# Minibinder mutations against a Pseudomonadota phosphatase

The target is a phosphatase from Pseudomonadota.

Target sequence: MGRIFVFLVTCMMLVQESSALEYSDMKDLLNFHQITATIATSGQPSAHQFLGVVKEGYSAVINLATFTSPSAVIEEDKIVSELGMLYIHIPVDWEAPTVEDLKVFFRVMEALDGQKVLVHCAMNYRVSAFMYKYLTLIKGHEHDASTSPILRSWQPSMSDSWKSILALKTDDF

Starting minibinder, 69 residues: MVEMRLYPSDDDKTISSEDEEEARFALSLLSSLFSSSSSSSRLFVELMFFTQRYFSKRGLRPAFTVRDD

Computed backbone of the complex, before any changes:
């Protein structure tokens, strides 16, 4: 009786310790925001945080930051690919986002529909704007439901170039 | 424009001339599908996943950059 009880309690403790030691929580990603069951967004993950991303079942990582971003992770593409995820870099210039950047993003997002994808940039600002346009113009979702908390708080201070991105209509594509 | 980088899974592994030829072929197909403006988006990403799995079996890891020219 006592030996079997001690064995079962010890096994439960070992399982819990193993779980606590092995994973970064996706919620710990910088400025994390889940869009749908399959689309997560964030700012720049650290190198080791990509392990948690793959363990959560993500199959692709889309990076919208540029190579010159101060928070860029050295060899992020290699790290992501070695973990078995598809890595796609769509560099969006923070000072000069374009309709062509958005067209590329739309193509990639439509093709990945149904796959678990993480979309990130440096701080989730570029992503919040691009995701808003994707959700409203491509997926036909309601404007308020497509506006993340990051986008909502950013809009009062965003530059004219980003306001122009948000103002794009279907006919502009 | 589509760009692709190959990484060996083992740092001591070199990329063979055959691997480089196959990579150029895969990139040519990806570039052609990306340049097609209509119904190719799904095939484009499906080819990226296939390319990843194909080279993975050979101990190589592709990574992609996609931008408009």
């Amino acid at each position: 009786m006592g030996r079997i009880f001690v064995f079962l309690v010890t096994c439960m403790m070992l399982v819990q310790e193993s779980s606590a030691l092995e994973y970064s929580d996706m919620k710990d990603l910088l400025n994390f925001h889940q869009i749908t069951a399959t689309i997560a967004t964030s700012g720049q993950p650290s190198a080791h945080q990509f392990l948690g991303v793959v363990k959560e079942g993500y199959s692709a990582v889309i990076n919208l930051a540029t190579f010159t971003s101060p928070s860029a992770v050295i060899e992020e593409d290699k790290i992501v690919s070695e973990l078995g995820m598809l890595y796609i870099h769509i560099p969006v210039d923070w000072e000069a986002p374009t309709v062509e950047d958005l067209k590329v993003f739309f193509r990639v997002m439509e093709a990945l529909d149904g796959q678990k994808v993480l979309v990130h940039c440096a701080m989730n600002y570029r992503v919040s704007a691009f995701m808003y346009k994707y959700l409203t113009l491509i997926k036909g979702h309601e404007h308020d439901a497509s506006t993340s908390p990051i986008l909502r708080s950013w809009q009062p201070s965003m530059s004219d170039s980003w306001k122009s991105i948000l103002a794009l209509k279907t006919d502009d594509f | 424009m589509v760009e692709m980088r190959l990484y060996p899974s083992d740092d001591d592994k070199t990329i063979s001339s055959e691997d480089e030829e196959e990579a150029r072929f895969a990139l040519s197909l990806l570039s052609s599908l990306f340049s097609s403006s209509s119904s190719s988006s799904r095939l484009f990403v499906e080819l990226m996943f296939f390319t990843q799995r194909y080279f993975s079996k050979r101990g190589l890891r592709p990574a992609f950059t996609v931008r408009d020219d």

All structures and effects on binding described here are computed predictions, not measurements.

## Round 1: histidine in place of Gln52

Gln52, in the binder's second helix, hydrogen-bonds to the target's backbone at Gly84 and Met85. With histidine here, the design ranks better and becomes the best design so far. His52 packs against Gly84 and hydrogen-bonds to target Ser81, including its backbone. The ring probably suits this site by combining polar atoms with a flat packing surface.

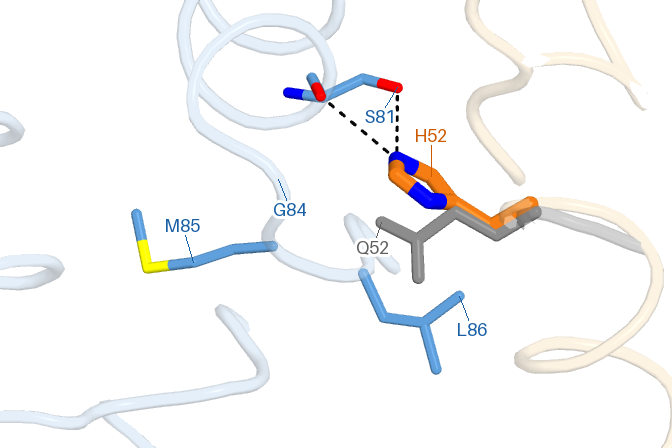
Histidine in place of Gln52 near target Ser81, Gly84 and Met85, with the old side chain gray, the new one orange and target residues blue. Here and below, any dashes link polar atoms that lie close in one sampled model; some don't hold up in repeat predictions, and the text doesn't count them.

## Round 2: isoleucine in place of Val2

Val2, in the binder's first strand, has no lasting contact with the target. The mutation is predicted to be tolerated without benefit, and valine stays. Ile2 also remains clear of the target, although binder Phe34 picks up target Val108.

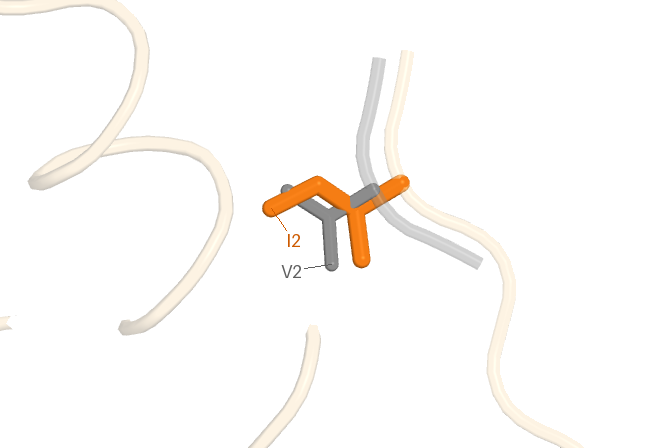
Isoleucine in place of Val2, with the old binder superimposed on the new pose and no target residue near enough to draw.

## Round 3: lysine in place of Arg42, valine in place of Leu60, leucine in place of Val66

The binder's helical Arg42 grazes target Ala111 and Asp113. In its second strand, Leu60 makes no steady contact, while Val66 forms backbone hydrogen bonds with target His89 and touches Val104.

The predicted effect is negative, and the set is dropped. Leu66 adds target Ile88, but binder Phe34 stops packing against target Arg107, and binder Asp11 approaches the like-charged target Glu82. The larger leucine may shift the fit, though no single mutation can be blamed.

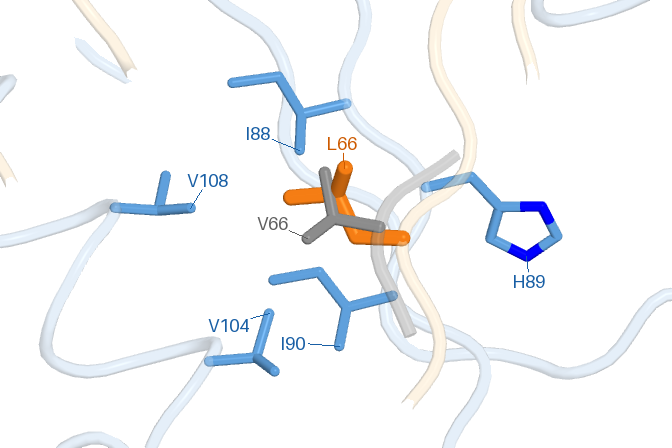
Leucine in place of Val66 beside target Ile88, His89 and Val104.

## Round 4: tryptophan in place of Phe64, isoleucine in place of Thr65, glutamate in place of Arg67

All three lie in the binder's second strand. Phe64 rests on target Leu86 and pairs its backbone with Tyr87 and His89, Thr65 touches His89, and Arg67 brushes Pro91 and Val104.

This variant ranks worse and is set aside. The backbone pairing survives, but Trp64 trades Leu86 for Tyr87 and Ile88. Ile65 adds target Phe67 and Pro91, Glu67 meets Pro91, and binder Phe49 loses target Leu112. Extra bulk may disturb neighboring packing, but the three effects cannot be separated.

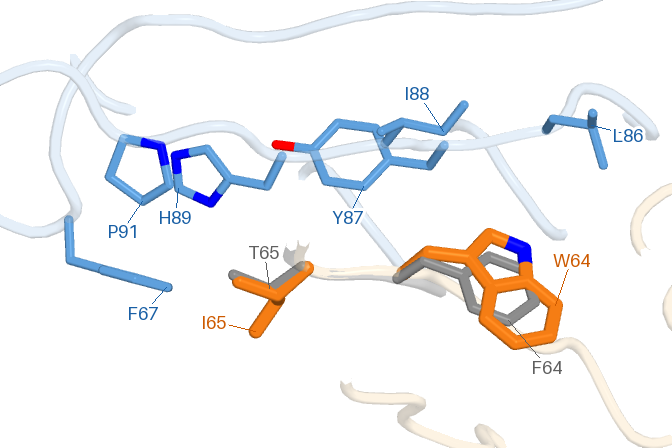
Tryptophan in place of Phe64 and isoleucine in place of Thr65, with target Phe67, Leu86, Ile88 and His89.

## Round 5: lysine in place of Arg42, lysine in place of Phe64, leucine in place of Asp68

Binder Arg42 lightly touches target Ala111 and Asp113, Phe64 covers Leu86 within the strand pairing, and the loop residue Asp68 lies against Glu100. The result is a large predicted loss, so none is kept. No reliable binding pose emerges. Putting a charge against hydrophobic Leu86 is a plausible cause, though Lys64 is not tested alone.

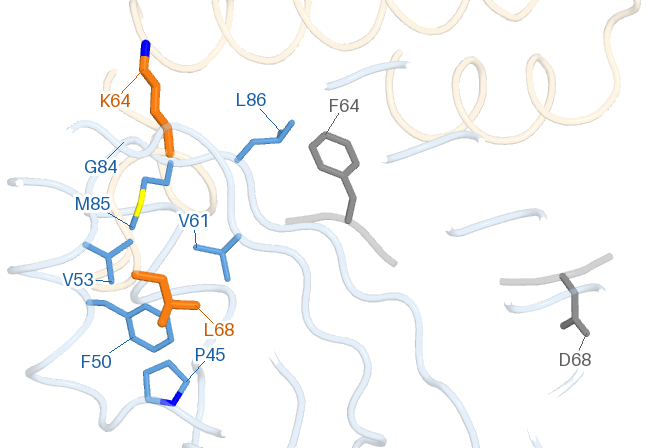
Lysine in place of Phe64 and leucine in place of Asp68, superimposed on the earlier pose, with target residues including Met85 and Leu86.

## Round 6: leucine in place of Thr65

Thr65 of the binder's second strand touches target His89. Leucine is expected to hurt, and threonine remains. Like isoleucine earlier, it reaches target Phe67 and Pro91. However, binder His52 loses its hydrogen bonds to target Ser81, and binder Asp11 its salt bridge to target Lys78. A larger hydrophobic group here seems to gain local packing at the expense of polar contacts elsewhere.

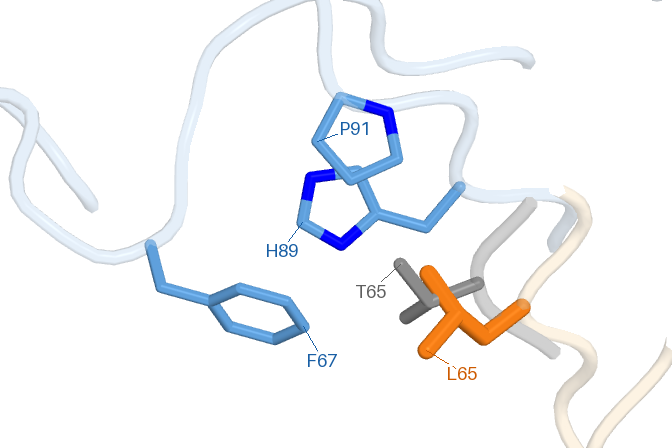
Leucine in place of Thr65 beside target Phe67, His89 and Pro91.

## Round 7: tyrosine in place of Asp68

Near the binder's C-terminus, Asp68 sits against target Glu100. Tyrosine is predicted to be advantageous and joins the best design so far. It spans Glu100, Lys103 and Val104 on a target helix. The gain probably comes from this broader packing and from removing a negative charge beside a glutamate.

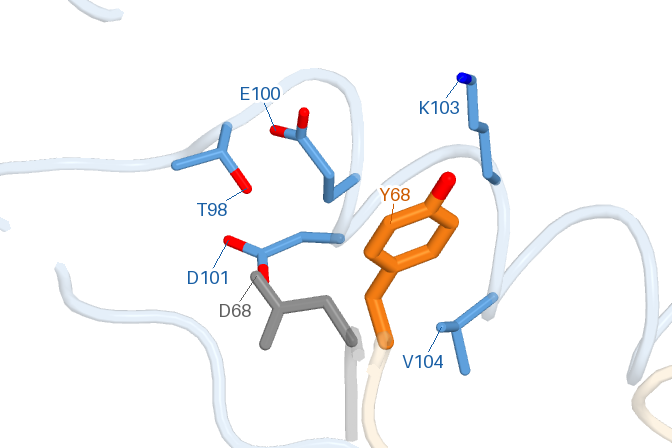
Tyrosine in place of Asp68 beside target Glu100, Lys103 and Val104.

## Round 8: alanine in place of Pro62

Pro62, in the binder's second strand, hydrogen-bonds through its backbone to target Ser81. The alanine variant ranks far worse and is discarded. It yields no trustworthy pose. Alanine could make the same bond, so proline's contribution may be the rigidity that positions the strand for pairing.

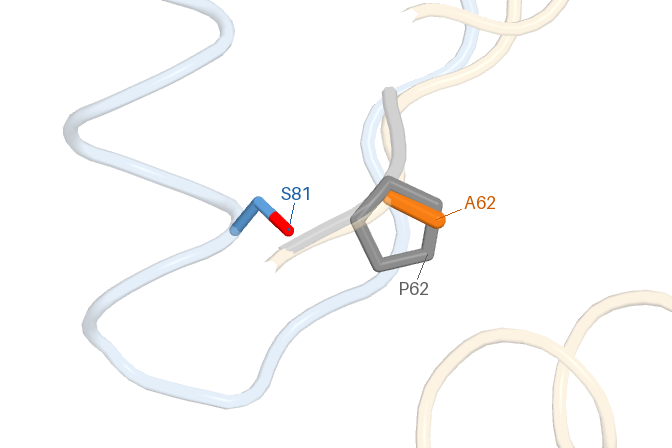
Alanine in place of Pro62, superimposed on the earlier pose, near target Ser81.

## Round 9: phenylalanine in place of Tyr68

Binder Tyr68 lies across target Glu100, Lys103 and Val104. Removing its hydroxyl brings a predicted loss, so tyrosine stays. Phe68 retains only Glu100. The hydroxyl may help seat the ring among charged neighbors, although no specific hydrogen bond accounts for this.

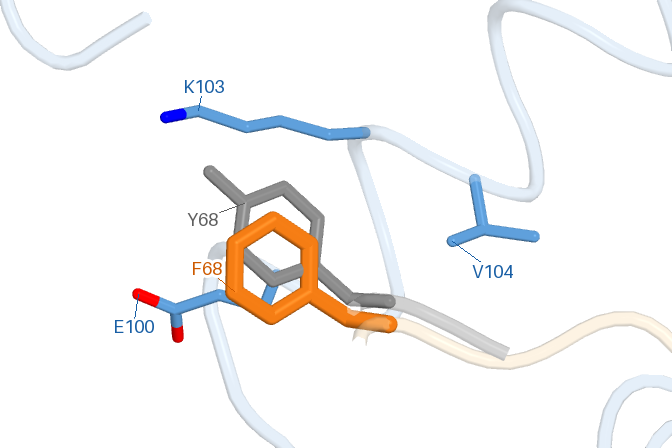
Phenylalanine in place of Tyr68 near target Glu100, Lys103 and Val104.

## Round 10: isoleucine in place of Val2, aspartate in place of Ser41, proline in place of Tyr68

Binder Val2 is away from the interface, Ser41 in the second helix touches target Ala111, and Tyr68 covers Glu100, Lys103 and Val104. Together the mutations have a positive predicted effect, and all three carry forward.

Asp41 keeps Ala111 and forms a salt bridge with target Arg107. Pro68 holds Glu100 and Val104, so that contact does not require an aromatic ring. Ile2 still touches nothing on the target and was neutral alone. The salt bridge is an attractive explanation, but its effect cannot be separated from the proline's.

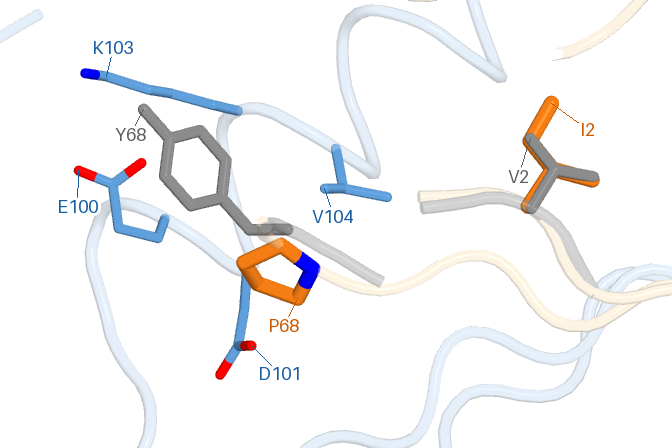
Proline in place of Tyr68 and isoleucine in place of Val2, with target Glu100, Lys103 and Val104.

## Round 11: leucine in place of Phe49

From the binder's second helix, Phe49 packs against target Ser59, Leu86 and Gln115. Leucine is predicted to be severely damaging and is not adopted. It only skims Leu86 and Gln115, and binder His52 loses its hydrogen bonds to target Ser81. Hydrophobicity alone seems insufficient: this site apparently needs the ring's reach and breadth.

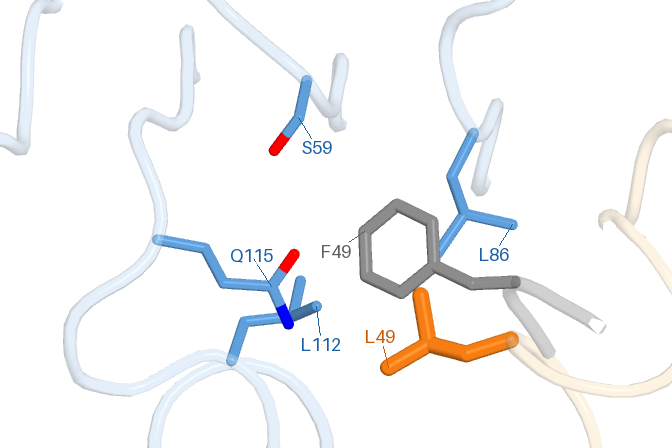
Leucine in place of Phe49 near target Ser59, Leu86, Leu112 and Gln115.

## Round 12: phenylalanine in place of Arg5, asparagine in place of Val66, glutamine in place of Arg67

Arg5, in the binder's first strand, forms a salt bridge with target Asp77. Val66 pairs with the backbone of target His89 and packs against Val104 and Val108, while Arg67 grazes Pro91 and Val104.

The combination is expected to hurt greatly and is abandoned. The model cannot place this binder with confidence. Either the removed salt bridge or a polar amide among hydrophobic residues could contribute.

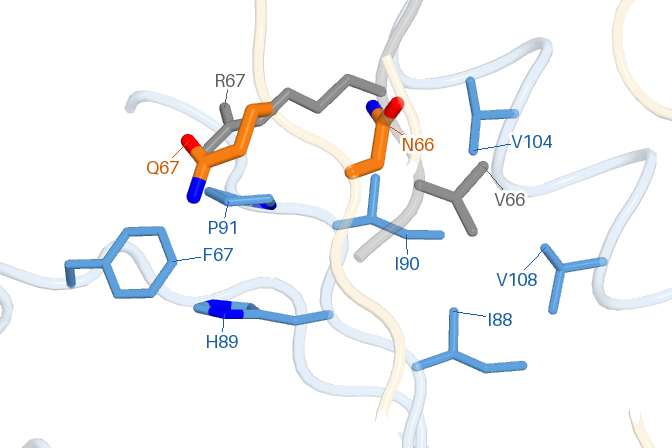
Asparagine in place of Val66 and glutamine in place of Arg67, with target His89, Pro91, Val104 and Val108.

## Round 13: alanine in place of Arg61

Arg61, in the binder's second strand, lies against target Ser81 and Glu82. Alanine gives a predicted gain and is retained. It still touches Ser81, and the backbone of binder Ser36 gains a hydrogen bond to target Arg107. The arginine had no salt bridge with Glu82, so shortening it may sacrifice little while easing the fit.

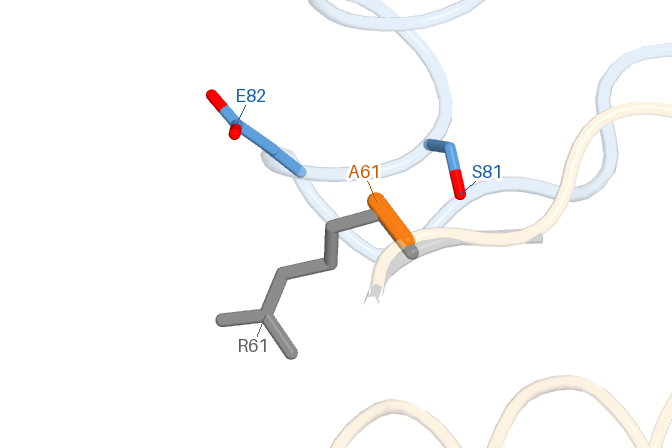
Alanine in place of Arg61 beside target Ser81 and Glu82.

## Round 14: proline in place of Ser38, isoleucine in place of Val45, glutamate in place of Lys57

These positions belong to the binder's second helix. Val45 packs against target Ala111 and Leu112, whereas Ser38 and Lys57 make no persistent contact. The variant ranks better, and all three mutations enter the best design so far.

Ile45 keeps the same partners, Pro38 brushes target Arg107, and Glu57 stays clear. Binder Asp41 now also packs against Arg107 and no longer lies near the like-charged target Glu110. Isoleucine may fill the hydrophobic patch more fully and proline may steady the helix's start, but the credit belongs to the set.

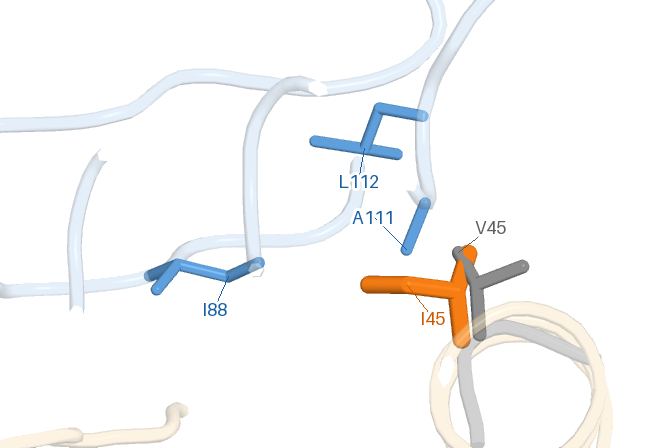
Isoleucine in place of Val45, with the old binder superimposed on the new pose, near target Ile88, Ala111 and Leu112.

## Round 15: isoleucine in place of Ser9, tyrosine in place of Phe34, glycine in place of Ser36

The binder's loop residues Ser9 and Ser36 lightly touch target Glu82 and Arg107, respectively. Phe34, in its first helix, packs against Arg107 and hydrogen-bonds to it through the backbone. The predicted effect is neutral, and the mutations are not kept. All three new residues preserve these contacts, which may explain the lack of change, although binder Asp11 loses its salt bridge to target Lys78.

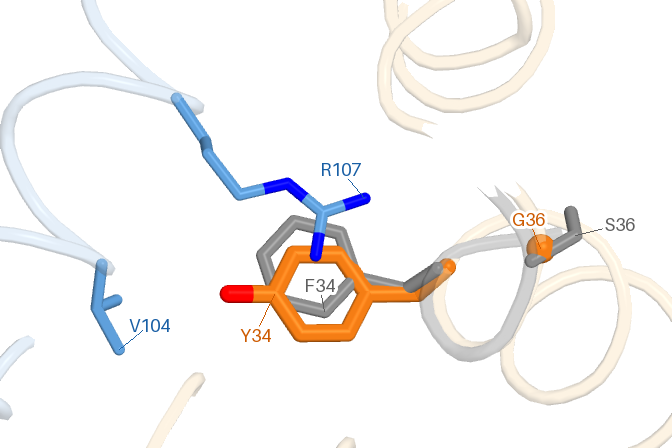
Tyrosine in place of Phe34 and glycine in place of Ser36 near target Val104 and Arg107.

## The resulting design

The overall best comes from round 14. It ranks far better than the start and has a confidently predicted interface. Its new residues are Ile2, Pro38, Asp41, Ile45, His52, Glu57, Ala61 and Pro68.

Final sequence: MIEMRLYPSDDDKTISSEDEEEARFALSLLSSLFSSSPSSDRLFIELMFFTHRYFSERGLAPAFTVRPD

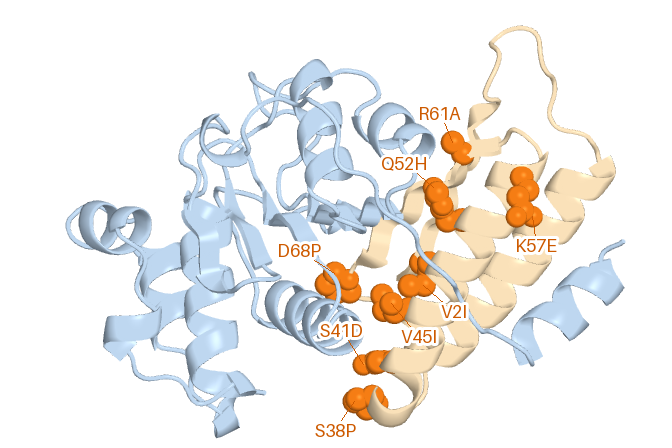
The final complex, with the target pale blue, the binder pale orange and side chains that differ from the start as orange spheres.

## What this target wants from a binder

The predictions favor a binder strand that pairs with the target's backbone at Tyr87 and His89. That strand does best with small Ala61, rigid Pro62, aromatic Phe64, modest Thr65 and hydrophobic Val66. Alongside it, the binder's helical Ile45, Met48 and Phe49 cover the target's hydrophobic patch of Leu86, Ile88, Ala111 and Leu112.

Around this core, the favored design matches polar partners. Binder His52 bonds to target Ser81, Tyr7 to Asp77 and Asp11 to Lys78, while Asp41 and Phe34 engage Arg107. At binder position 68, the predictions favor an uncharged residue that reaches target Val104, as tyrosine and proline do.

They disfavor leucine at binder position 49, alanine at 62, larger hydrophobic groups at 65 and aspartate beside target Glu100. Polar or charged residues at 64 and 66 also look risky, although they are tested only in combinations.